Target, the siderophore-iron reductase FhuF from Pseudomonas: MLDETLLDQLFRFDGAFLRSTCRLSSHVEGRGLNEFRDPQTCTDLLSLYAHYYPAAPRAALVSQWSMDLICVTLALPLAAAAQNLRCSVRDPHVALENGMPVAQVFAAGEVLPLNDPLAFAQKLLTDDMAPLVQALASAGRVAQRLLWNNVAAAIDVALDYFQMPHAPQWRERLFRERHWVDGTRNPLYGFLQLAPGPSGVPLLMRKVCCLHHQLGDVRPYCDNCPLVPGADVTQPHQA

Starting design, a 77-residue minibinder: MKELKTKLQSLIIHELFNNISDTKDILIELYMAVEENENVDPSEALKALEDYEKGKISSKELKEKISKFIEKIKKAQ

Structure prediction before any mutation:
Amino acid sequence: MLDETLLDQLFRFDGAFLRSTCRLSSHVEGRGLNEFRDPQTCTDLLSLYAHYYPAAPRAALVSQWSMDLICVTLALPLAAAAQNLRCSVRDPHVALENGMPVAQVFAAGEVLPLNDPLAFAQKLLTDDMAPLVQALASAGRVAQRLLWNNVAAAIDVALDYFQMPHAPQWRERLFRERHWVDGTRNPLYGFLQLAPGPSGVPLLMRKVCCLHHQLGDVRPYCDNCPLVPGADVTQPHQA
Amino acid sequence: MKELKTKLQSLIIHELFNNISDTKDILIELYMAVEENENVDPSEALKALEDYEKGKISSKELKEKISKFIEKIKKAQ
Repeated sequence: MLDETLLDQLFRFDGAFLRSTCRLSSHVEGRGLNEFRDPQTCTDLLSLYAHYYPAAPRAALVSQWSMDLICVTLALPLAAAAQNLRCSVRDPHVALENGMPVAQVFAAGEVLPLNDPLAFAQKLLTDDMAPLVQALASAGRVAQRLLWNNVAAAIDVALDYFQMPHAPQWRERLFRERHWVDGTRNPLYGFLQLAPGPSGVPLLMRKVCCLHHQLGDVRPYCDNCPLVPGADVTQPHQA
Repeated sequence: MKELKTKLQSLIIHELFNNISDTKDILIELYMAVEENENVDPSEALKALEDYEKGKISSKELKEKISKFIEKIKKAQ
């Protein structure tokens, strides 16, 4: 069902370079994705990942690592959703390079029509992302808000790079609505808001800083960072 | 070459999530160029990326070094 040809077709447009984050292989290597729900797994891998950023404070290291994990977790489901498809992979693993997540690896997967994009998004965030966010926040001793802002940023990028149909509706529902249709809380609410960026041009600004600027002495602030000069310093949370 | 692609993927992801426009486009261009010509020695690009990650060179310096490397790849084709 899910094969190399379909994977090549799913990763289109500006998102094509992310094709390498999905590996269909009979030799499934790495750690099972379910292991990442255990804080100890995150702790072990962060200790290896720290070699990439030897001077980085803990929170910055955790934030950067989360971006790699979020990407390899969300790339396939969002690429498929942009083609009105839902992919289900069996027993996915995460390939690692010195603790860095680099790809999702699986031997088999199924493809079905995507009938309800918002129910799909809710299930993806609730069933797949929330346990990972919880485990990493515990292991890294960071607020979950930092990690949920990174998830929101990843989805915003994917909506653009995969040319998601009805992207404005996705942004409204995922970033601007406090609750899902069933009344449960939306974990992405409020983390991206349209505001003037550093150049004065409107862009979706983060509520919680990603801490990228703390990875090295010459690292710039992110364009969407709330800590950029002129940003509203009364924002409720700093990572 | 595998190492170079891995480094590029991670850096591009970080730049995208943070909407950092200084380097993301040149890194994507390098990634695509490397996909088309895997016979090029990756050492110069790897060194530049490592120096950037360690804070030894700026984003401007990284762009300059990567642009020259991309030109080298294109001329070798």

The site on FhuF has a largely hydrophobic patch, including Phe17, Leu18, Met67, Cys71, Ala154, Val157 and Tyr161, along with acidic Asp68 and Glu97 and a loop bearing Arg219 and Asp223. The binder sets helix 1 against this patch, with further contacts from the loop that follows and from helices 2 and 3. Both chains have a Phe17.

Nothing here is measured in a lab: the structures are predicted, and each effect is judged from the modelled interface. Every step mutates the template, the best design so far, and is compared with it.

## Step 1

Q: What do I12L in helix 1 and K24F in helix 2 do?

A: They bring a large predicted gain and become part of the template. Binder Lys24 only grazes target Tyr161, whereas Phe24 rests against target Phe17, which Leu12 contacts just as Ile12 does. The pose shifts: binder Ile13 reaches target Phe17 and Thr21, binder Glu15 pairs with target Arg219, and contacts with target Glu97 lapse. Better burial of the target's aromatic ring is a plausible cause, though neither mutation is tested alone.

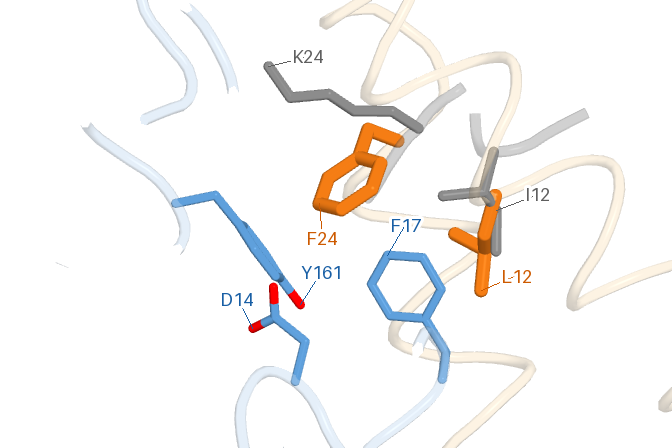
I12L and K24F near target Asp14, Phe17 and Tyr161, with old side chains in gray, new ones in orange and target residues in blue. Here and below, any dashes link polar atoms that lie close in one sampled model; the text follows the consensus of the predictions, so the two can differ.

## Step 2

Q: How does the template respond to H14Q in helix 1 and Y31M in helix 2?

A: Predicted affinity is much lower. Binder His14 both hydrogen-bonds to and lies against target Asp68. Gln14 bonds to target Tyr49, Tyr53 and Asp68 but loses the packing. Binder Met31 keeps the tyrosine's contact with target Phe17 and drops Gly15. The added hydrogen bonds apparently cannot make up for the lost rings.

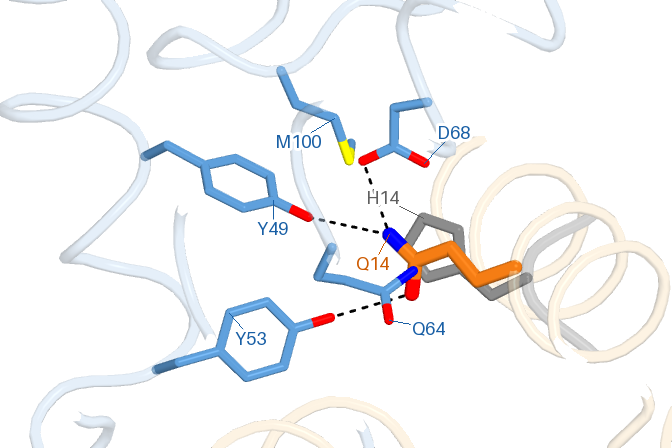
H14Q among target Tyr49, Tyr53, Gln64 and Asp68.

## Step 3

Q: What comes of K7V in helix 1 with Y31M and M32Y in helix 2?

A: The modelled interface deteriorates sharply. Binder position 7 has little contact either way. In the template, binder Tyr31 and Met32 both cover target Gly15, and neither replacement does. Swapping them preserves the helix's composition, so their placement seems to matter.

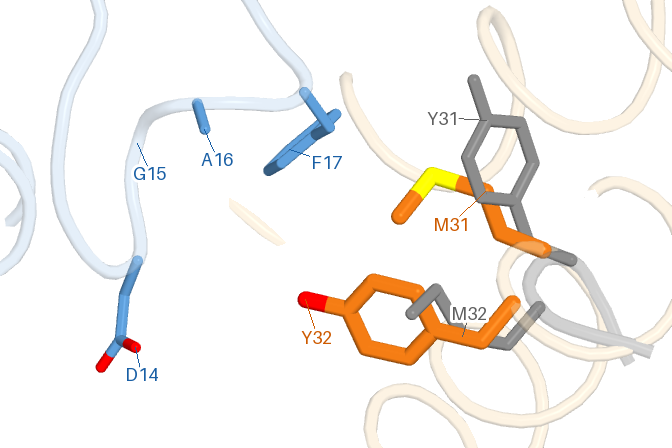
Y31M and M32Y beside target Asp14, Gly15, Ala16 and Phe17.

## Step 4

Q: What about H14N and L16R in helix 1, plus K54I in helix 3?

A: The predicted loss is large, and the binder cannot be placed reliably. Binder Leu16 normally sits against target Phe17, Val157 and Tyr161, probably a costly place for a charge. Asparagine may also fail to reproduce binder His14's fit against target Asp68.

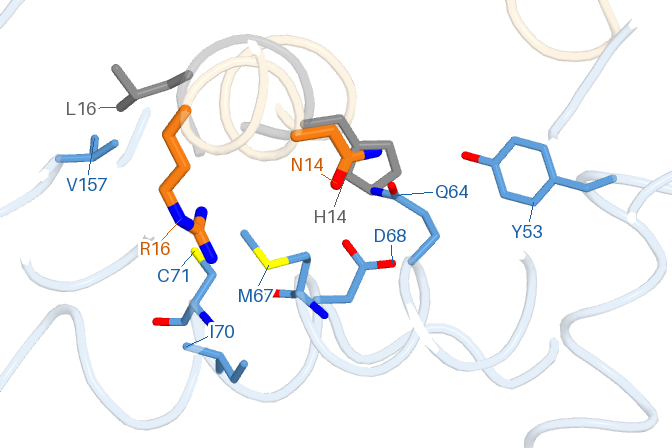
L16R and H14N laid onto the template's pose, near target Met67, Asp68, Cys71 and Val157.

## Step 5

Q: How do E15W and F17V, both in helix 1, fare?

A: The variant is predicted to bind worse. Binder Trp15 gives up the salt bridge to target Arg219 and merely brushes His212. Binder Phe17 contacts target Leu18, Cys71, Ala154 and Val157; in a shifted pose, the smaller Val17 exchanges Leu18 and Cys71 for Met67 and Ala153. Either the missing charge or the missing ring could be responsible.

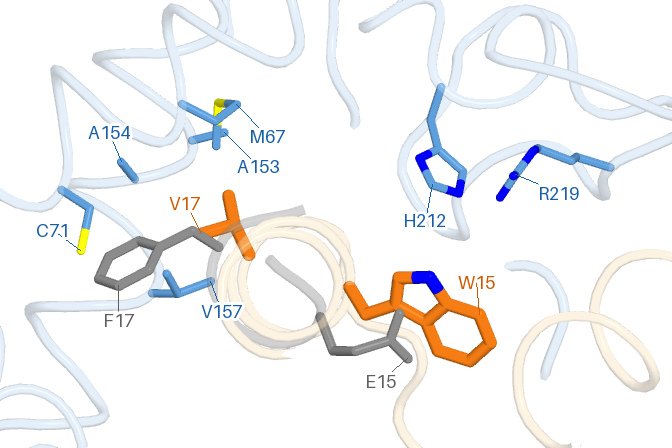
F17V and E15W with target Met67, Cys71, Ala154, His212 and Arg219.

## Step 6

Q: What happens when L16I accompanies Y31M?

A: Binding is predicted to weaken greatly. Binder Ile16 keeps target Phe17 and Tyr161 but misses Val157, perhaps because it branches closer to the backbone than leucine. In helix 2, Met31 has no lasting contact, and binder Phe24 and Met32 lose target Phe17 and Gly15, respectively. Y31M again coincides with a large loss, though never in isolation.

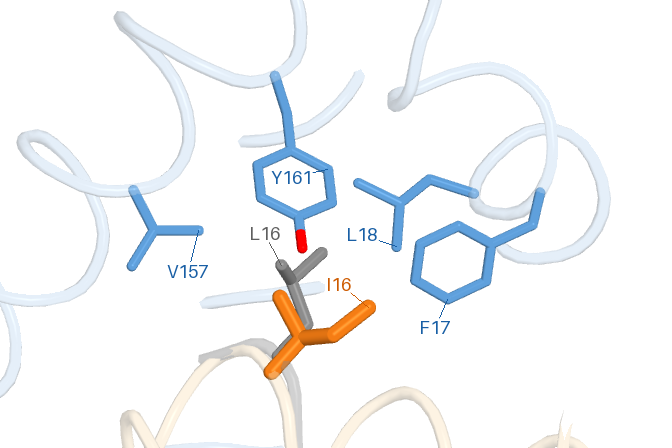
L16I beside target Phe17, Leu18, Val157 and Tyr161.

## Step 7

Q: What is the effect of the loop mutations S21K, G55V and I57L?

A: Predicted affinity is essentially unchanged, and the template stays. Binder Lys21 keeps the backbone hydrogen bond to target Asp223 but lacks serine's side-chain bond. Val55 adds packing against target Tyr53, Gly216 and Arg219, while Leu57 remains peripheral. Binder Glu15 loses its salt bridge, so gains and losses may cancel.

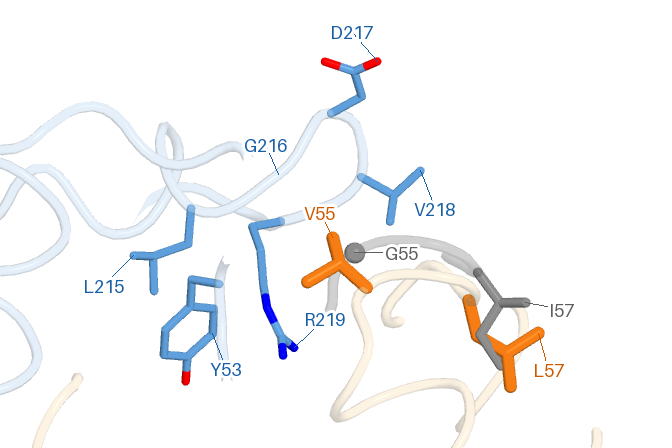
G55V and I57L near target Tyr53, Gly216, Val218 and Arg219.

## Step 8

Q: Where do F17R and M32H take the design?

A: To much lower predicted affinity. Binder Arg17 lies against target Met67 and Ala154 without phenylalanine's contacts to Leu18 and Cys71, and its charge is probably ill suited to these nonpolar neighbours. Binder His32 also loses methionine's hold on target Gly15.

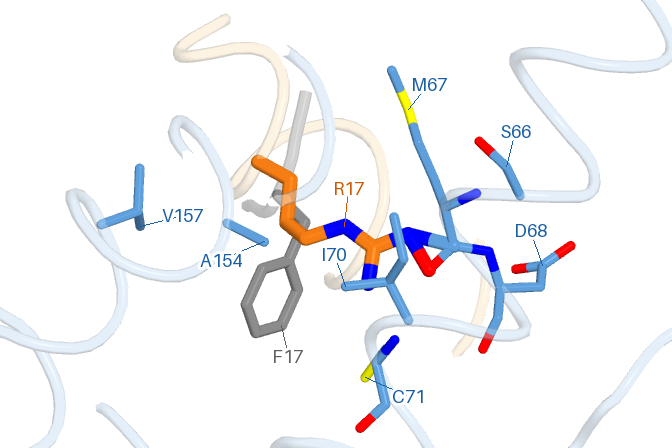
F17R among target Met67, Asp68, Cys71, Ala154 and Val157.

## Step 9

Q: What follows from L12Y together with F17A?

A: A large predicted loss. Binder Tyr12 still meets target Phe17, but Ala17 retains only target Cys71, likely leaving the ring's space unfilled. Binder Ile13, Leu16 and Phe24 all come away from target Phe17, so the disturbance spreads beyond the mutated positions.

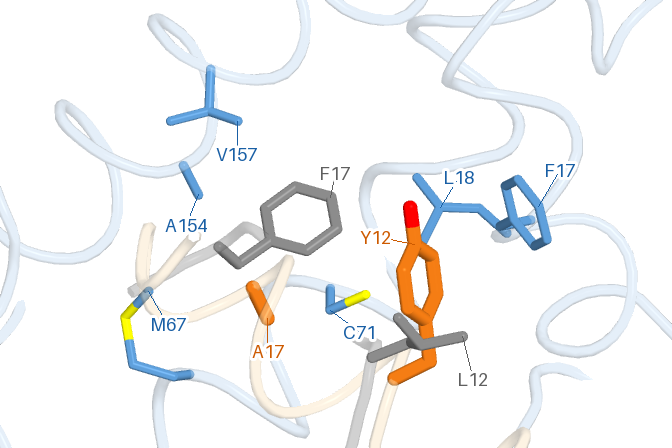
F17A and L12Y with target Phe17, Leu18, Cys71 and Ala154.

## Step 10

Q: How do S10L in helix 1 and the loop mutations S21H and K56R compare with the template?

A: They are predicted to weaken binding. Binder Leu10, like serine, only skims target Met100, and His21 preserves the hydrogen bonding to target Asp223 while adding packing. Arg56 loses a faint contact with target Val218, and binder Met32 leaves target Gly15. These small changes do not clearly explain the result.

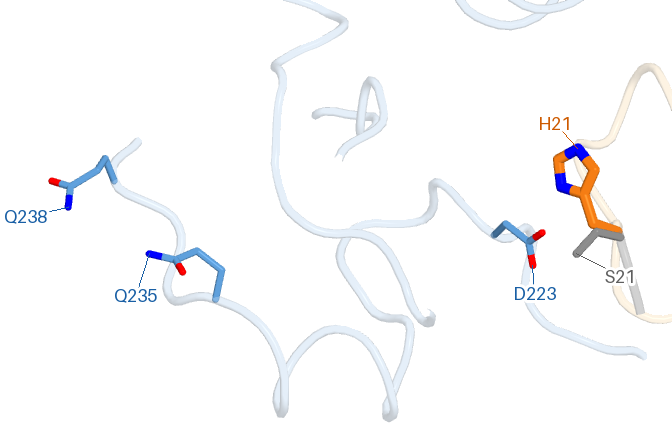
S21H near target Asp223, Gln235 and Gln238.

## Step 11

Q: What if the loops receive N19M, I20L and G55K?

A: The design is predicted to bind far worse, with no dependable pose to inspect. In the template, binder Asn19 bonds backbone to backbone with target Asp223, and Ile20 nestles against target His212 and Pro220. The mutations may upset this pairing of loops, or remove flexibility that binder Gly55 provides.

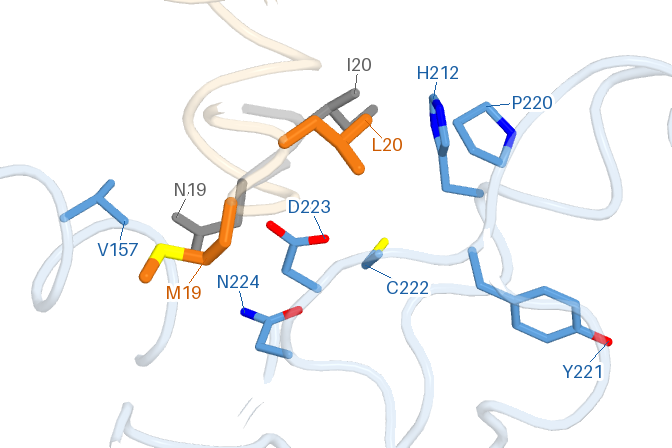
I20L and N19M with target His212, Pro220, Asp223 and Asn224.

## Step 12

Q: What results from combining K7L, L12Y and N19H?

A: The modelled interface deteriorates markedly. Binder Leu7 makes no stable contact, and His19 keeps asparagine's contacts with target Asp223 and Asn224. Tyr12 touches target Phe17, but binder Ile13 and Leu16 lose that ring, as in step 9. The bulkier tyrosine may be crowding them out.

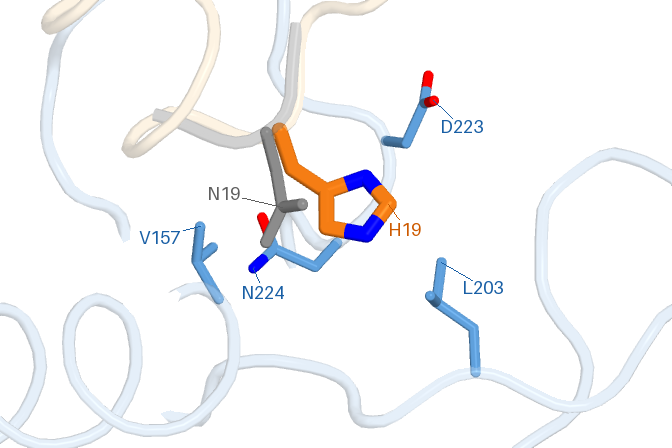
N19H beside target Val157, Asp223 and Asn224.

## Step 13

Q: How does F17V do alongside D22E in the loop and K54Q in helix 3?

A: Predicted affinity is lower. Binder positions 22 and 54 hardly engage the target before or after. Val17 again contacts target Met67, Ala153 and Ala154 while missing Leu18 and Cys71. The resemblance to step 5 suggests that valine is too small here.

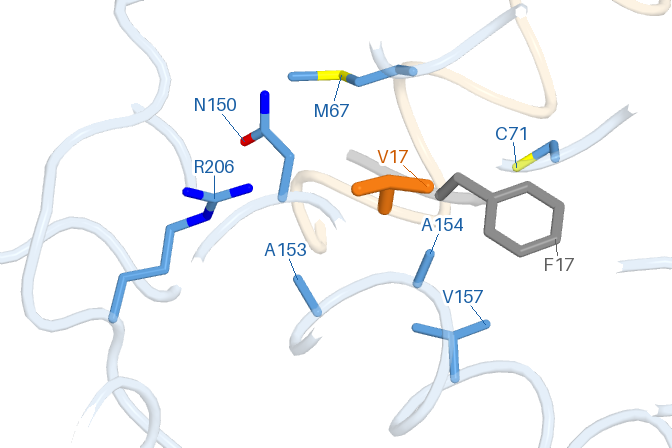
F17V among target Met67, Cys71, Ala153 and Ala154.

## Step 14

Q: What do E15P, Y31F and K54L, one in each helix, produce?

A: A large loss in predicted affinity. Binder Pro15 trades the salt bridge with target Arg219 for packing against Val157 and Tyr161, Phe31 misses target Gly15, and Leu54 meets target Arg219. The binder moves, and its His14 no longer bonds to target Asp68. Proline may distort helix 1, so the role of the tyrosine hydroxyl remains unclear.

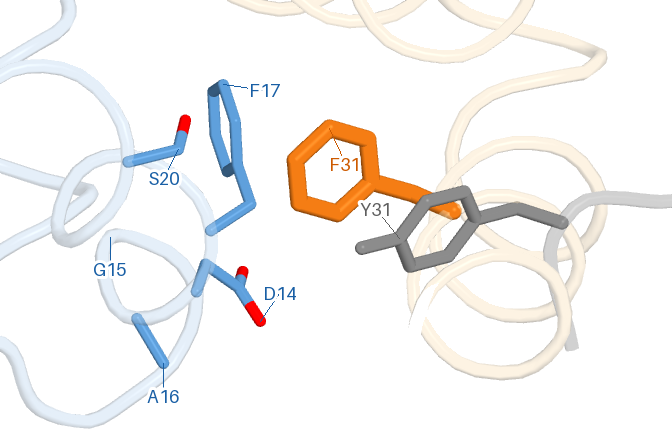
Y31F near target Gly15, Phe17 and Ser20.

## Step 15

Q: How does the design take L12R, E15D and I20Q?

A: It is predicted to bind much worse, and its placement is uncertain. Binder Leu12 and Ile20 normally offer nonpolar surfaces, the former to target Phe17 and the latter to target His212 and Pro220. Polar replacements probably fit poorly, and the shorter Asp15 may not reach target Arg219.

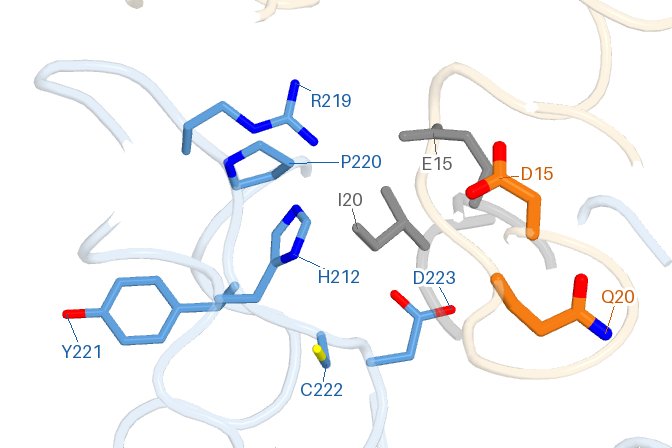
I20Q and E15D laid onto the template's pose, near target His212, Arg219 and Pro220.

## Step 16

Q: What happens with S10K and I13V in helix 1 and D22N in the loop?

A: Predicted affinity is higher, and this variant becomes the template. Where binder Ser10 scarcely reaches target Met100, the long, positive Lys10 forms a salt bridge with target Glu97. Val13 gives up target Thr21 but retains Phe17, Leu18 and Cys71, and Asn22 stays off the interface. The new charge pair is a likely contributor, though no variant isolates it.

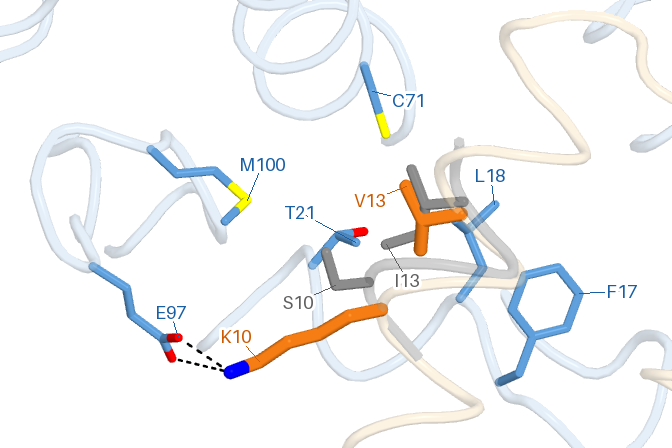
I13V and S10K with target Phe17, Leu18, Cys71, Glu97 and Met100.

## Step 17

Q: What about Q9S and V13T in helix 1, with I28K in helix 2?

A: They give a predicted loss. Binder Lys28 forms a salt bridge with target Asp14, yet none of the replacements packs against target Phe17 as Gln9, Val13 and Ile28 do. Thr13 also brings a hydroxyl beside target Leu18 and Cys71. Uncovering the ring seems to cost more than the salt bridge returns.

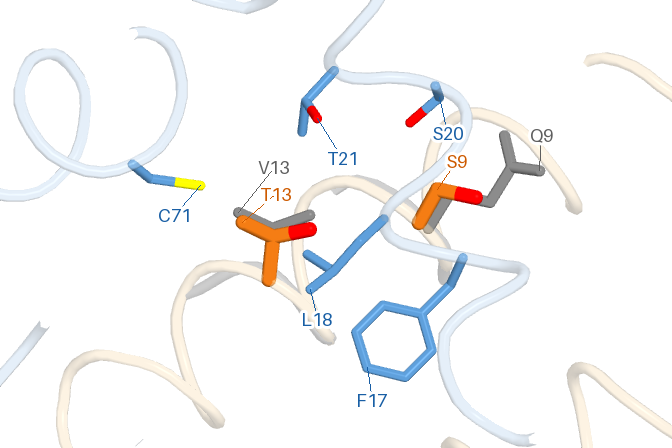
V13T and Q9S near target Phe17, Leu18, Ser20 and Cys71.

## Step 18

Q: How do F17I, M32T and the loop mutation S58E fare?

A: The modelled interface deteriorates greatly. Binder Ile17, like valine, meets target Met67, Ala153 and Ala154 but not Leu18 or Cys71, suggesting that hydrophobicity alone is insufficient. Thr32 loses target Gly15, and Glu58 finds no regular partner. The pose shifts, and binder Lys10 parts from target Glu97.

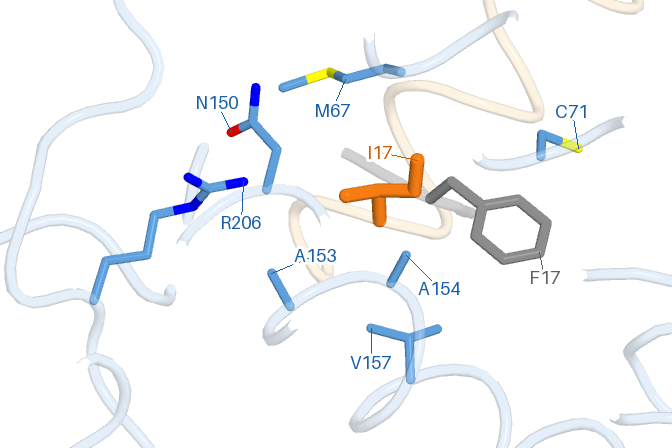
F17I among target Met67, Cys71, Ala153 and Ala154.

## The resulting design

The best design comes from step 16. It carries S10K, I12L, I13V, D22N and K24F, has a confidently modelled interface, and is predicted to bind far better than the start.

Its sequence: MKELKTKLQKLLVHELFNNISNTFDILIELYMAVEENENVDPSEALKALEDYEKGKISSKELKEKISKFIEKIKKAQ

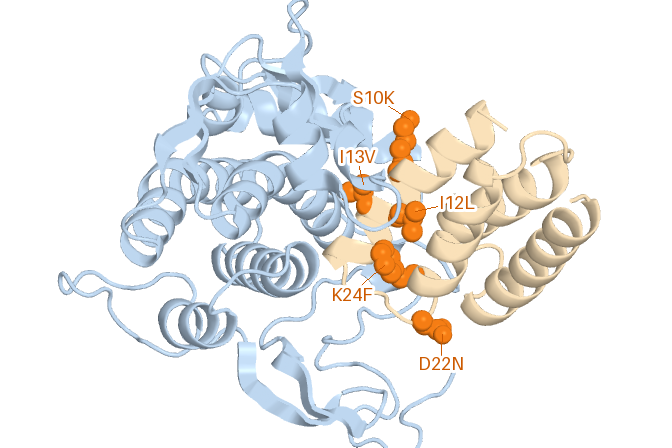
The whole final complex, with the target in pale blue, the binder in pale orange and side chains that differ from the start as orange spheres.

## What FhuF wants from a binder

The predictions favor a largely hydrophobic collar around target Phe17, built from binder Leu12, Val13, Leu16, Phe24, Ile28 and Tyr31, with Gln9 alongside. They also favor phenylalanine at binder position 17, against target Leu18, Cys71 and Ala154, and binder Tyr31 and Met32 over target Gly15.

Around this core, the preferred design pairs binder Lys10 with target Glu97, binder His14 with target Asp68, and binder Glu15 with target Arg219. Its loop hydrogen-bonds to target Asp223 through Asn19 and Ser21, and sets nonpolar Ile20 against target His212 and Pro220.

Because the mutations come in groups, each single-position preference is an inference. On the binder, the predictions argue against smaller or charged residues at 17, tyrosine or arginine at 12, arginine at 16, proline at 15, and replacing His14, Ile20, Tyr31 or Met32. They do not favor adding polar contacts at the expense of packing around target Phe17.